Designing a minibinder against a siphovirus-type tail protein

The target is a siphovirus-type tail component C-terminal domain-containing protein from Actinomycetes, or possibly one domain of it. The site consists mostly of strands and loops, which the 85-residue binder meets with two helices.

Target sequence: MTPGELITTDGQLEWRGVLLGTASPYRMTKLEGWLDLAEVRGQDTPRPTHGLLQGSQLMGKRVVTLTYLIKGVPVESFGAAVATLRAITAPAERPLEEPLVIRLDGQSWQVNARCVRRSINVAKYYSLGYTTGSIQWQATDPRLYSTVESTSATGLAAPQTDGLPFPLVFPLVMGTGRQGGVLLARNAGDVATWPVLVVTGPVLGPVITNRDTGQRLVFDPAFPVAAGQRLVLDTDTRTVLLNGANRNDRLLTRQWFPIPAHGSVHIGFEAGGFDPAARLTARWRHATI

Starting binder: GRAPRSVSDLKLKPYDPNAFADAPNMTPAELRAQLDREIDRVLDELERNFLAALRLGEPMPDSVFEQAVRNIEQIYEEYLRLARR

The predicted pose of the binder on its target:
């Protein structure tokens, strides 16, 4: 089930596979914390007027509060609607964050959140199939993400060699740099988004370069990624896993970079040798605040 | 229509004192159907205001929500009064 699959129009919300809002028994009457900025420590400018968000500016949790009204139509359906609401807002055994998807202005956005509070008002109108209440979610990452994950991939750039191409052709023309091995990642969102970068072997000493800024992620030249292995760099958490095992210690140059707000990045992929099966894949979501 | 230019223009009509004007001629089933219709009218108007505010990029004013709640309570209270006849 893809997050947001049930959403077809503005004013709808999806949580744990249940549709709320327009065309559901759960009419949204107030939504707080979705269009508001998350708590910002320090400079309060979400726009990329200074490029990417600076490291000293920290975003707080996002707290989303929905005020809703349930109307049973027919009234016999009210009990089932209340039971469903209770089920999807029940605390999980572990407080894992899950997608909360809302479409307000023609586009669905998601945040990974957990339900932290629910109220259902049991008052005199309850027996007639009407009640009000609220649901509150917390998201430790306050950024709103596109519901479709974007990807781009490239193979290795042609290796730099001191050797000449064969067969030799006169007059000799020597290449003056690397060719190919570049992927493009675009972020339509209004804050920087931090991609996951996946290197698929075989490759020796991978080098990943932001061609627009010169920032580099450079592994030990002797560090191999074998055929069938996956090296995963999470640029948001700054972690490096080789088939799930931490290998941050093999990353010698650590100039982590995002995809800028309203912008793009050309990411170069190089290594100590060349293998046509090696791949760099970037995965990201457009991000807004 | 005349689209609002700011959220301060958004209003929800107050309770219609004629919502149950035909109640003396209604059966209990018809009276319940009238209750449901009037609640639906308030909720539909509230939804229109909610969506209009979103298109303007601002939250719906609390006054609109509060009016909807007052209307719903008035409709429900009148229904109960009439249902005891």
């Amino acid at each position: 089930m893809t997050p947001g699959e049930l959403i077809t129009t503005d004013g709808q919300l999806e949580w744990r596979g249940v549709l709320l809002g327009t065309a559901s028994p759960y009419r949204m009457t107030k939504l707080e914390g979705w269009l508001d900025l998350a708590e910002v420590r320090g400079q309060d400018t979400p726009r990329p007027t200074h490029g990417l968000l600076q490291g000293s500016q920290l975003m707080g949790k996002r707290v989303v509060t929905l005020t809703y009204l349930i109307k049973g139509v027919p009234v016999e359906s009210f009990g089932a609607a209340v039971a469903t609401l209770r089920a999807i807002t029940a605390p999980a055994e572990r407080p894992l964050e899950e997608p909360l998807v809302i479409r307000l202005d023609g586009q669905s956005w998601q945040v990974n959140a957990r339900c932290v509070r629910r109220s259902i008002n049991v008052a005199k109108y309850y027996s007639l199939g009407y009640t009000t209440g609220s649901i509150q979610w917390q998201a430790t990452d306050p950024r709103l993400y596109s519901t479709v994950e974007s990807t781009s991939a490239t193979g290795l750039a042609a290796p730099q060699t001191d050797g000449l191409p064969f067969p030799l052709v006169f007059p000799l023309v020597m290449g003056t740099g690397r060719q190919g091995g570049v992927l493009l990642a675009r972020n339509a969102g209004d804050v920087a988004t931090w991609p996951v970068l996946v290197v698929t072997g075989p490759v020796l000493g991978p080098v990943i370069t932001n061609r627009d800024t010169g920032q580099r992620l450079v592994f030990d030249p002797a560090f191999p990624v074998a055929a069938g292995q996956r090296l995963v760099l999470d640029t948001d958490t700054r972690t490096v896993l080789l088939n799930g095992a931490n290998r941050n210690d093999r990353l010698l140059t650590r100039q982590w970079f995002p995809i800028p707000a309203h912008g793009s990045v050309h990411i170069g992929f190089e290594a100590g040798g060349f293998d046509p099966a090696a791949r760099l894949t970037a995965r990201w979501r457009h991000a807004t605040i | 229509g005349r689209a609002p230019r700011s959220v301060s223009d958004l209003k929800l009509k107050p309770y219609d004192p004629n919502a149950f004007a035909d109640a003396p001629n209604m059966t209990p089933a018809e009276l319940r159907a009238q209750l449901d219709r009037e609640i639906d009218r308030v909720l539909d108007e509230l939804e229109r205001n909610f969506l209009a505010a979103l298109r303007l990029g601002e939250p719906m004013p609390d006054s609109v929500f509060e009016q909807a709640v007052r209307n719903i309570e008035q409709i429900y209270e009148e229904y109960l009064r009439l249902a005891r006849r």

All structures and outcomes here are computed rather than measured. Each trial makes one swap in the current lead, initially the starting binder, and is compared with that lead.

1. Q: Binder Glu77, in helix 2, only grazes target Lys124 and Tyr125. What does E77S do? A: Predicted binding stays about the same, and the swap is not kept. Serine just brushes Tyr125. The glutamate's marginal contacts probably leave little to lose.

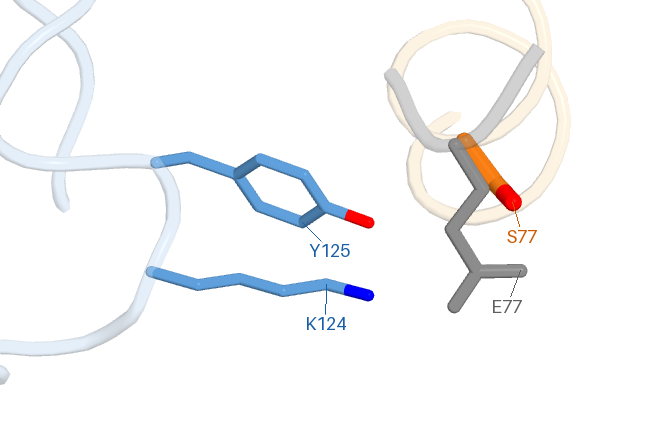
E77S beside target Lys124 and Tyr125, with the old side chain in gray, the new one in orange and target residues in blue. Only one of the repeated predictions is pictured each time, with dashes for its possible hydrogen bonds; a bond that most other predictions lack is treated as absent in the text.

2. Q: Binder Leu43, in helix 1, rests against target Arg27 and Leu69. How does L43E fare? A: The modelled interface deteriorates, so leucine stays. The variant cannot be placed reliably on the target. Although glutamate could in principle pair with Arg27, this spot probably needs a nonpolar group against Leu69 and the arginine's hydrocarbon stem.

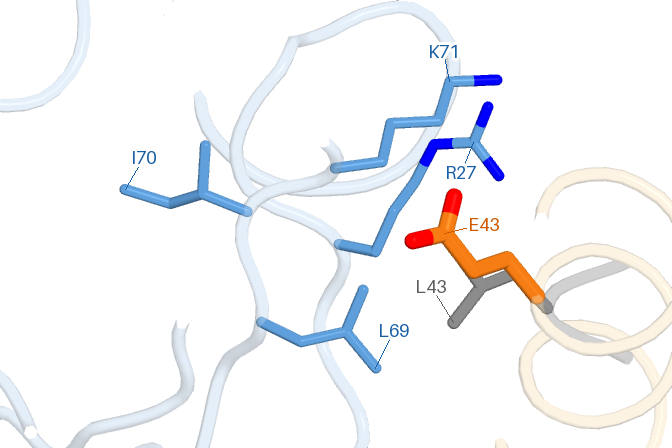
L43E with target Arg27, Leu69, Ile70 and Lys71.

3. Q: Binder Tyr79, in helix 2, lies against target Leu128. What happens when Y79F removes its hydroxyl? A: The variant is about level with the current lead in silico and is set aside. Phenylalanine makes no lasting contact with the target, which suggests that this position contributes little.

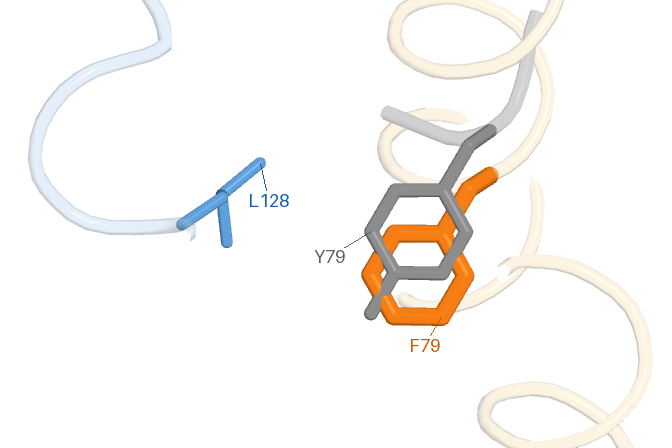
Y79F with target Leu128.

4. Q: Binder Glu47, in helix 1, touches and hydrogen-bonds to target Thr22 and forms a salt bridge with target Arg27. What follows when E47G removes the side chain? A: The modelled interface holds about steady, and the current lead stands. Glycine has no persistent target contact, while binder Phe50 gains contact with target Thr29 and Lys30. The glutamate's polar bonds may do little more than repay the cost of displacing water.

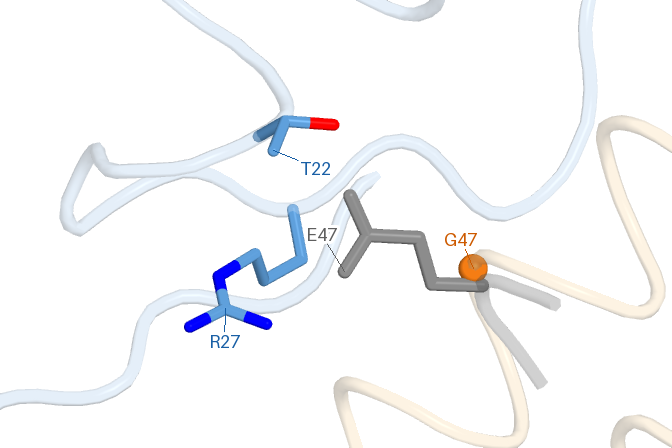
E47G with target Thr22 and Arg27.

5. Q: Binder Leu80, in helix 2, has no consistent partner on the target. What is the effect of L80W? A: Predicted binding is essentially unchanged, and leucine remains. Tryptophan reaches target Lys124, Tyr125 and Leu128, while binder Ile39 loses touch with target Tyr130. These changes may offset each other, or the added contact may be too exposed to matter.

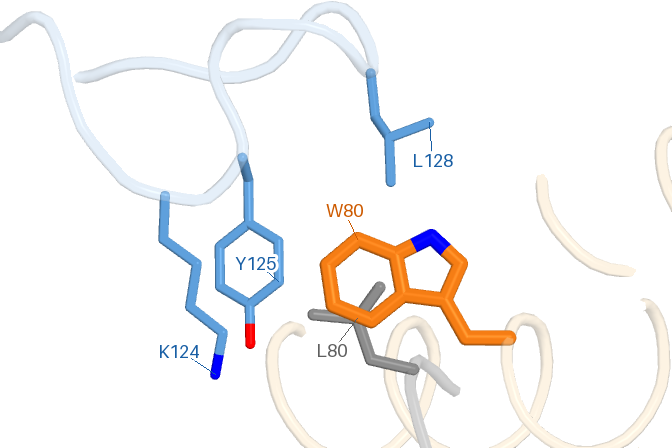
L80W with target Lys124, Tyr125 and Leu128.

6. Q: Binder Tyr76, in helix 2, sits against target Tyr125 and Leu128. How does Y76H compare? A: It is predicted to bind more weakly and is dropped. Its placement is too uncertain to read contacts from. The smaller, more polar histidine ring probably covers this aromatic and aliphatic patch less well.

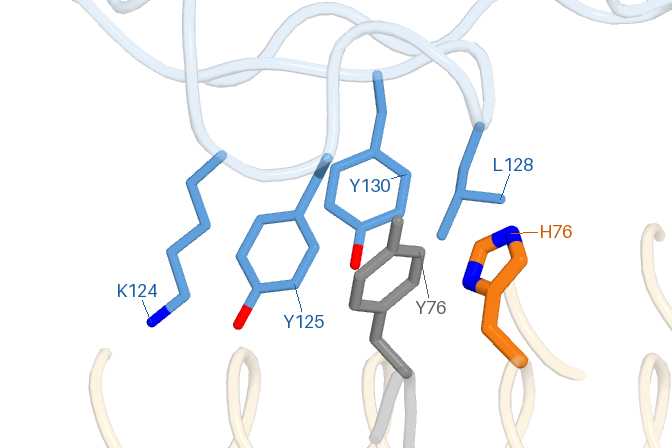
Y76H with target Lys124, Tyr125, Leu128 and Tyr130.

7. Q: What if E47H puts histidine in place of binder Glu47, the partner of target Thr22 and Arg27? A: The computed result is roughly a tie, so glutamate stays. Histidine keeps a hydrogen bond to Thr22 and touches target Gly11, but lacks the salt bridge. Together with E47G, this suggests that the charge here is dispensable.

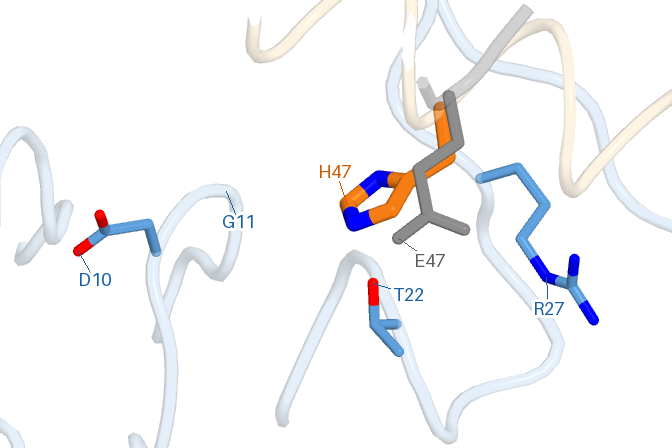
E47H with target Asp10, Gly11, Thr22 and Arg27.

8. Q: Binder Leu51, in helix 1, leans on target Asp10. What comes of moving its branch point with L51I? A: The variant performs much like the current lead in silico and is not adopted. Isoleucine contacts target Gly11 instead. A nonpolar side chain of the same size apparently serves this loop about equally well.

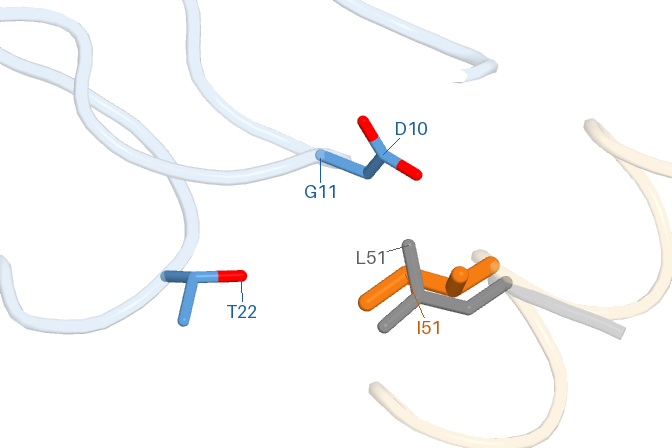
L51I with target Asp10, Gly11 and Thr22.

9. Q: How does the design respond when L51N replaces that same leucine, next to target Asp10, with a polar side chain? A: It underperforms in silico, and leucine is retained. No dependable bound arrangement emerges. Since isoleucine is tolerated, the likely cause is the loss of nonpolar surface.

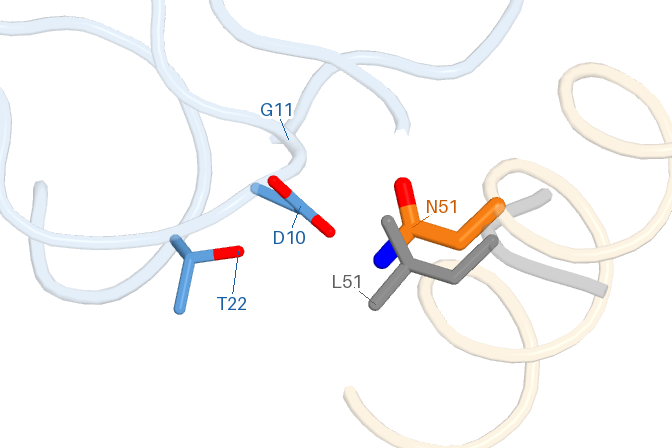
L51N with target Asp10, Gly11 and Thr22.

10. Q: Binder Asp36, in helix 1, hydrogen-bonds to target Tyr130. What does D36L do? A: The modelled interface deteriorates sharply, and the swap is rejected. The new contacts cannot be assigned with confidence. That hydrogen bond disappears harmlessly in several earlier trials, so losing a small, negatively charged group near target Lys71 may matter more.

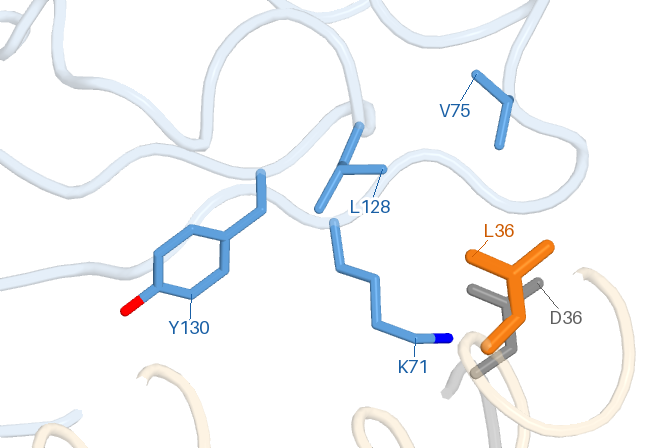
D36L with target Lys71, Val75, Leu128 and Tyr130.

11. Q: And if D36I puts isoleucine in place of binder Asp36, the partner of target Tyr130? A: The variant is predicted to bind more weakly, though the drop is smaller than with leucine, and aspartate stays. Again its position on the target is uncertain. Both swaps suggest that nonpolar bulk suits this spot poorly.

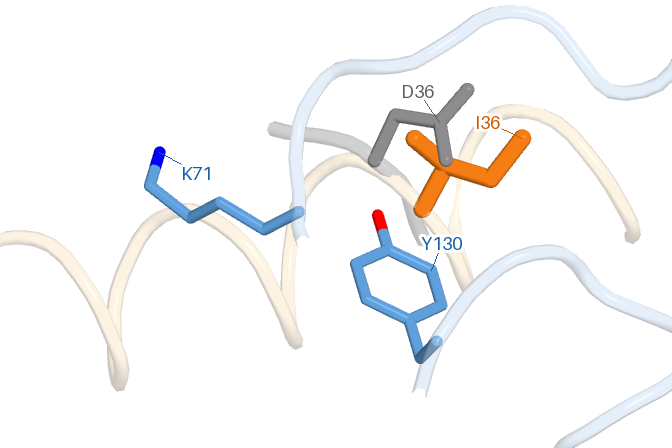
D36I with target Lys71 and Tyr130.

12. Q: Binder Leu54, late in helix 1, meets target Leu35 and Leu104. How does L54Y fare? A: It is predicted to bind much more tightly and becomes the current lead. Tyrosine keeps those partners and also reaches target Asp105. Meanwhile binder Leu51 gains contact with target Leu104, and binder Phe65 with target Lys30. The ring probably fills the space between these target loops more fully, with a hydroxyl suited to its polar rim.

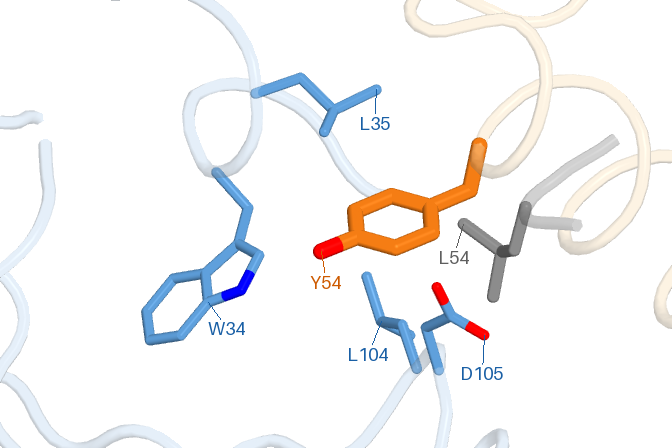
L54Y with target Trp34, Leu35, Leu104 and Asp105.

13. Q: Binder Leu51 now touches target Asp10 and Leu104. What is the effect of L51Y? A: It underperforms by a wide margin in silico and is discarded. Yet tyrosine keeps those contacts and adds hydrogen bonds to Asp10 and the backbone of target Gly11 and Asp105. The contacts do not explain the loss, though crowding by the large ring is one possibility.

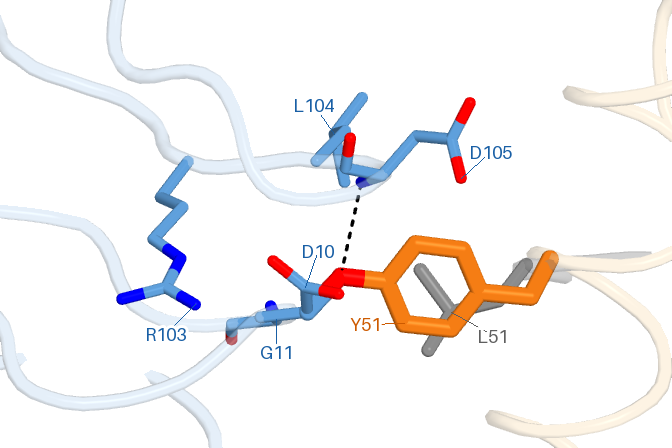
L51Y with target Asp10, Gly11, Arg103, Leu104 and Asp105.

14. Q: Binder Phe50, in helix 1, lies against target Met28, Leu31 and Leu104 in the current lead. What happens with F50I? A: The modelled interface improves, and this variant, which also carries L54Y, becomes the current lead. Isoleucine settles on target Met28 and Thr29, and binder Arg55 gains a salt bridge to target Asp10. The more compact nonpolar side chain may let the helix sit better against the strand.

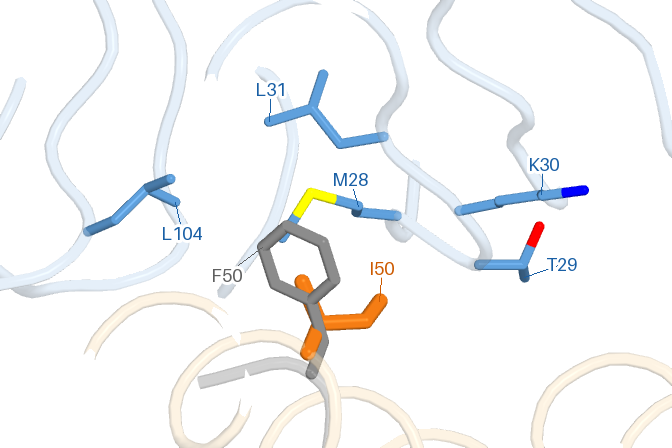
F50I with target Met28, Thr29, Lys30, Leu31 and Leu104.

15. Q: Binder Leu51 still contacts target Asp10 and Leu104. How does L51P compare? A: Weaker binding is predicted, so leucine remains. Proline touches Leu104 but no longer Asp10, and contacts shift further along helix 1, around target Lys71. With its short reach and no backbone NH, proline probably both covers less surface and distorts the helix.

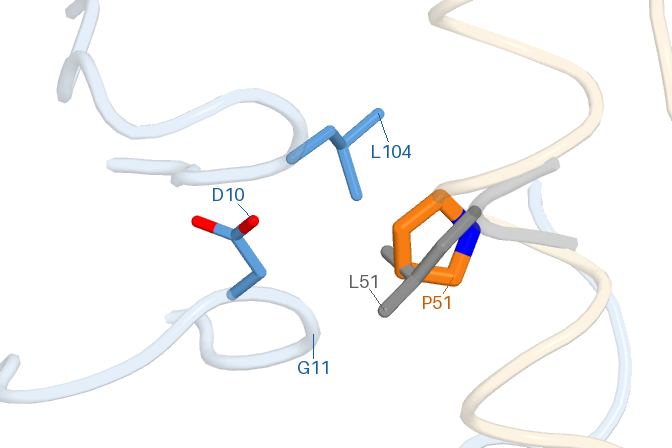
L51P with target Asp10, Gly11 and Leu104.

The best design of the series is F50I/L54Y, which far outperforms the starting binder in silico and has a confidently modelled interface.

Final binder: GRAPRSVSDLKLKPYDPNAFADAPNMTPAELRAQLDREIDRVLDELERNILAAYRLGEPMPDSVFEQAVRNIEQIYEEYLRLARR

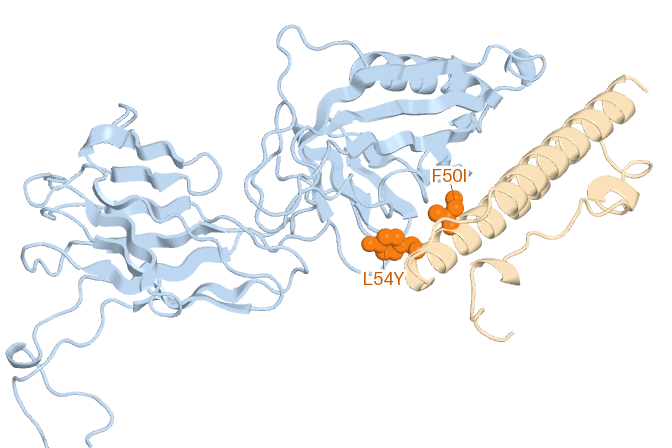
The final complex, with the target in pale blue, the binder in pale orange and the F50I/L54Y side chains as orange spheres.

The predictions favor a binder whose first helix carries nonpolar and aromatic side chains sized to each spot. That means leucine at binder position 43 against target Arg27 and Leu69, isoleucine at 50 against target Met28 and Thr29, and tyrosine at 54 against target Leu35, Leu104 and Asp105. Binder position 51 does best with a medium aliphatic side chain, position 36 with aspartate near target Lys71 and Tyr130, and position 76, in helix 2, with tyrosine against target Tyr125.

Salt bridges from binder Asp40, Asp44, Arg55 and Asp62 accompany this core, though no trial tests them directly. Binder positions 47, 77, 79 and 80 tolerate the swaps tried without gaining from them. The predictions argue against a negative charge at 43, aliphatic bulk at 36, histidine at 76, and a small polar residue, a large aromatic ring or proline at 51.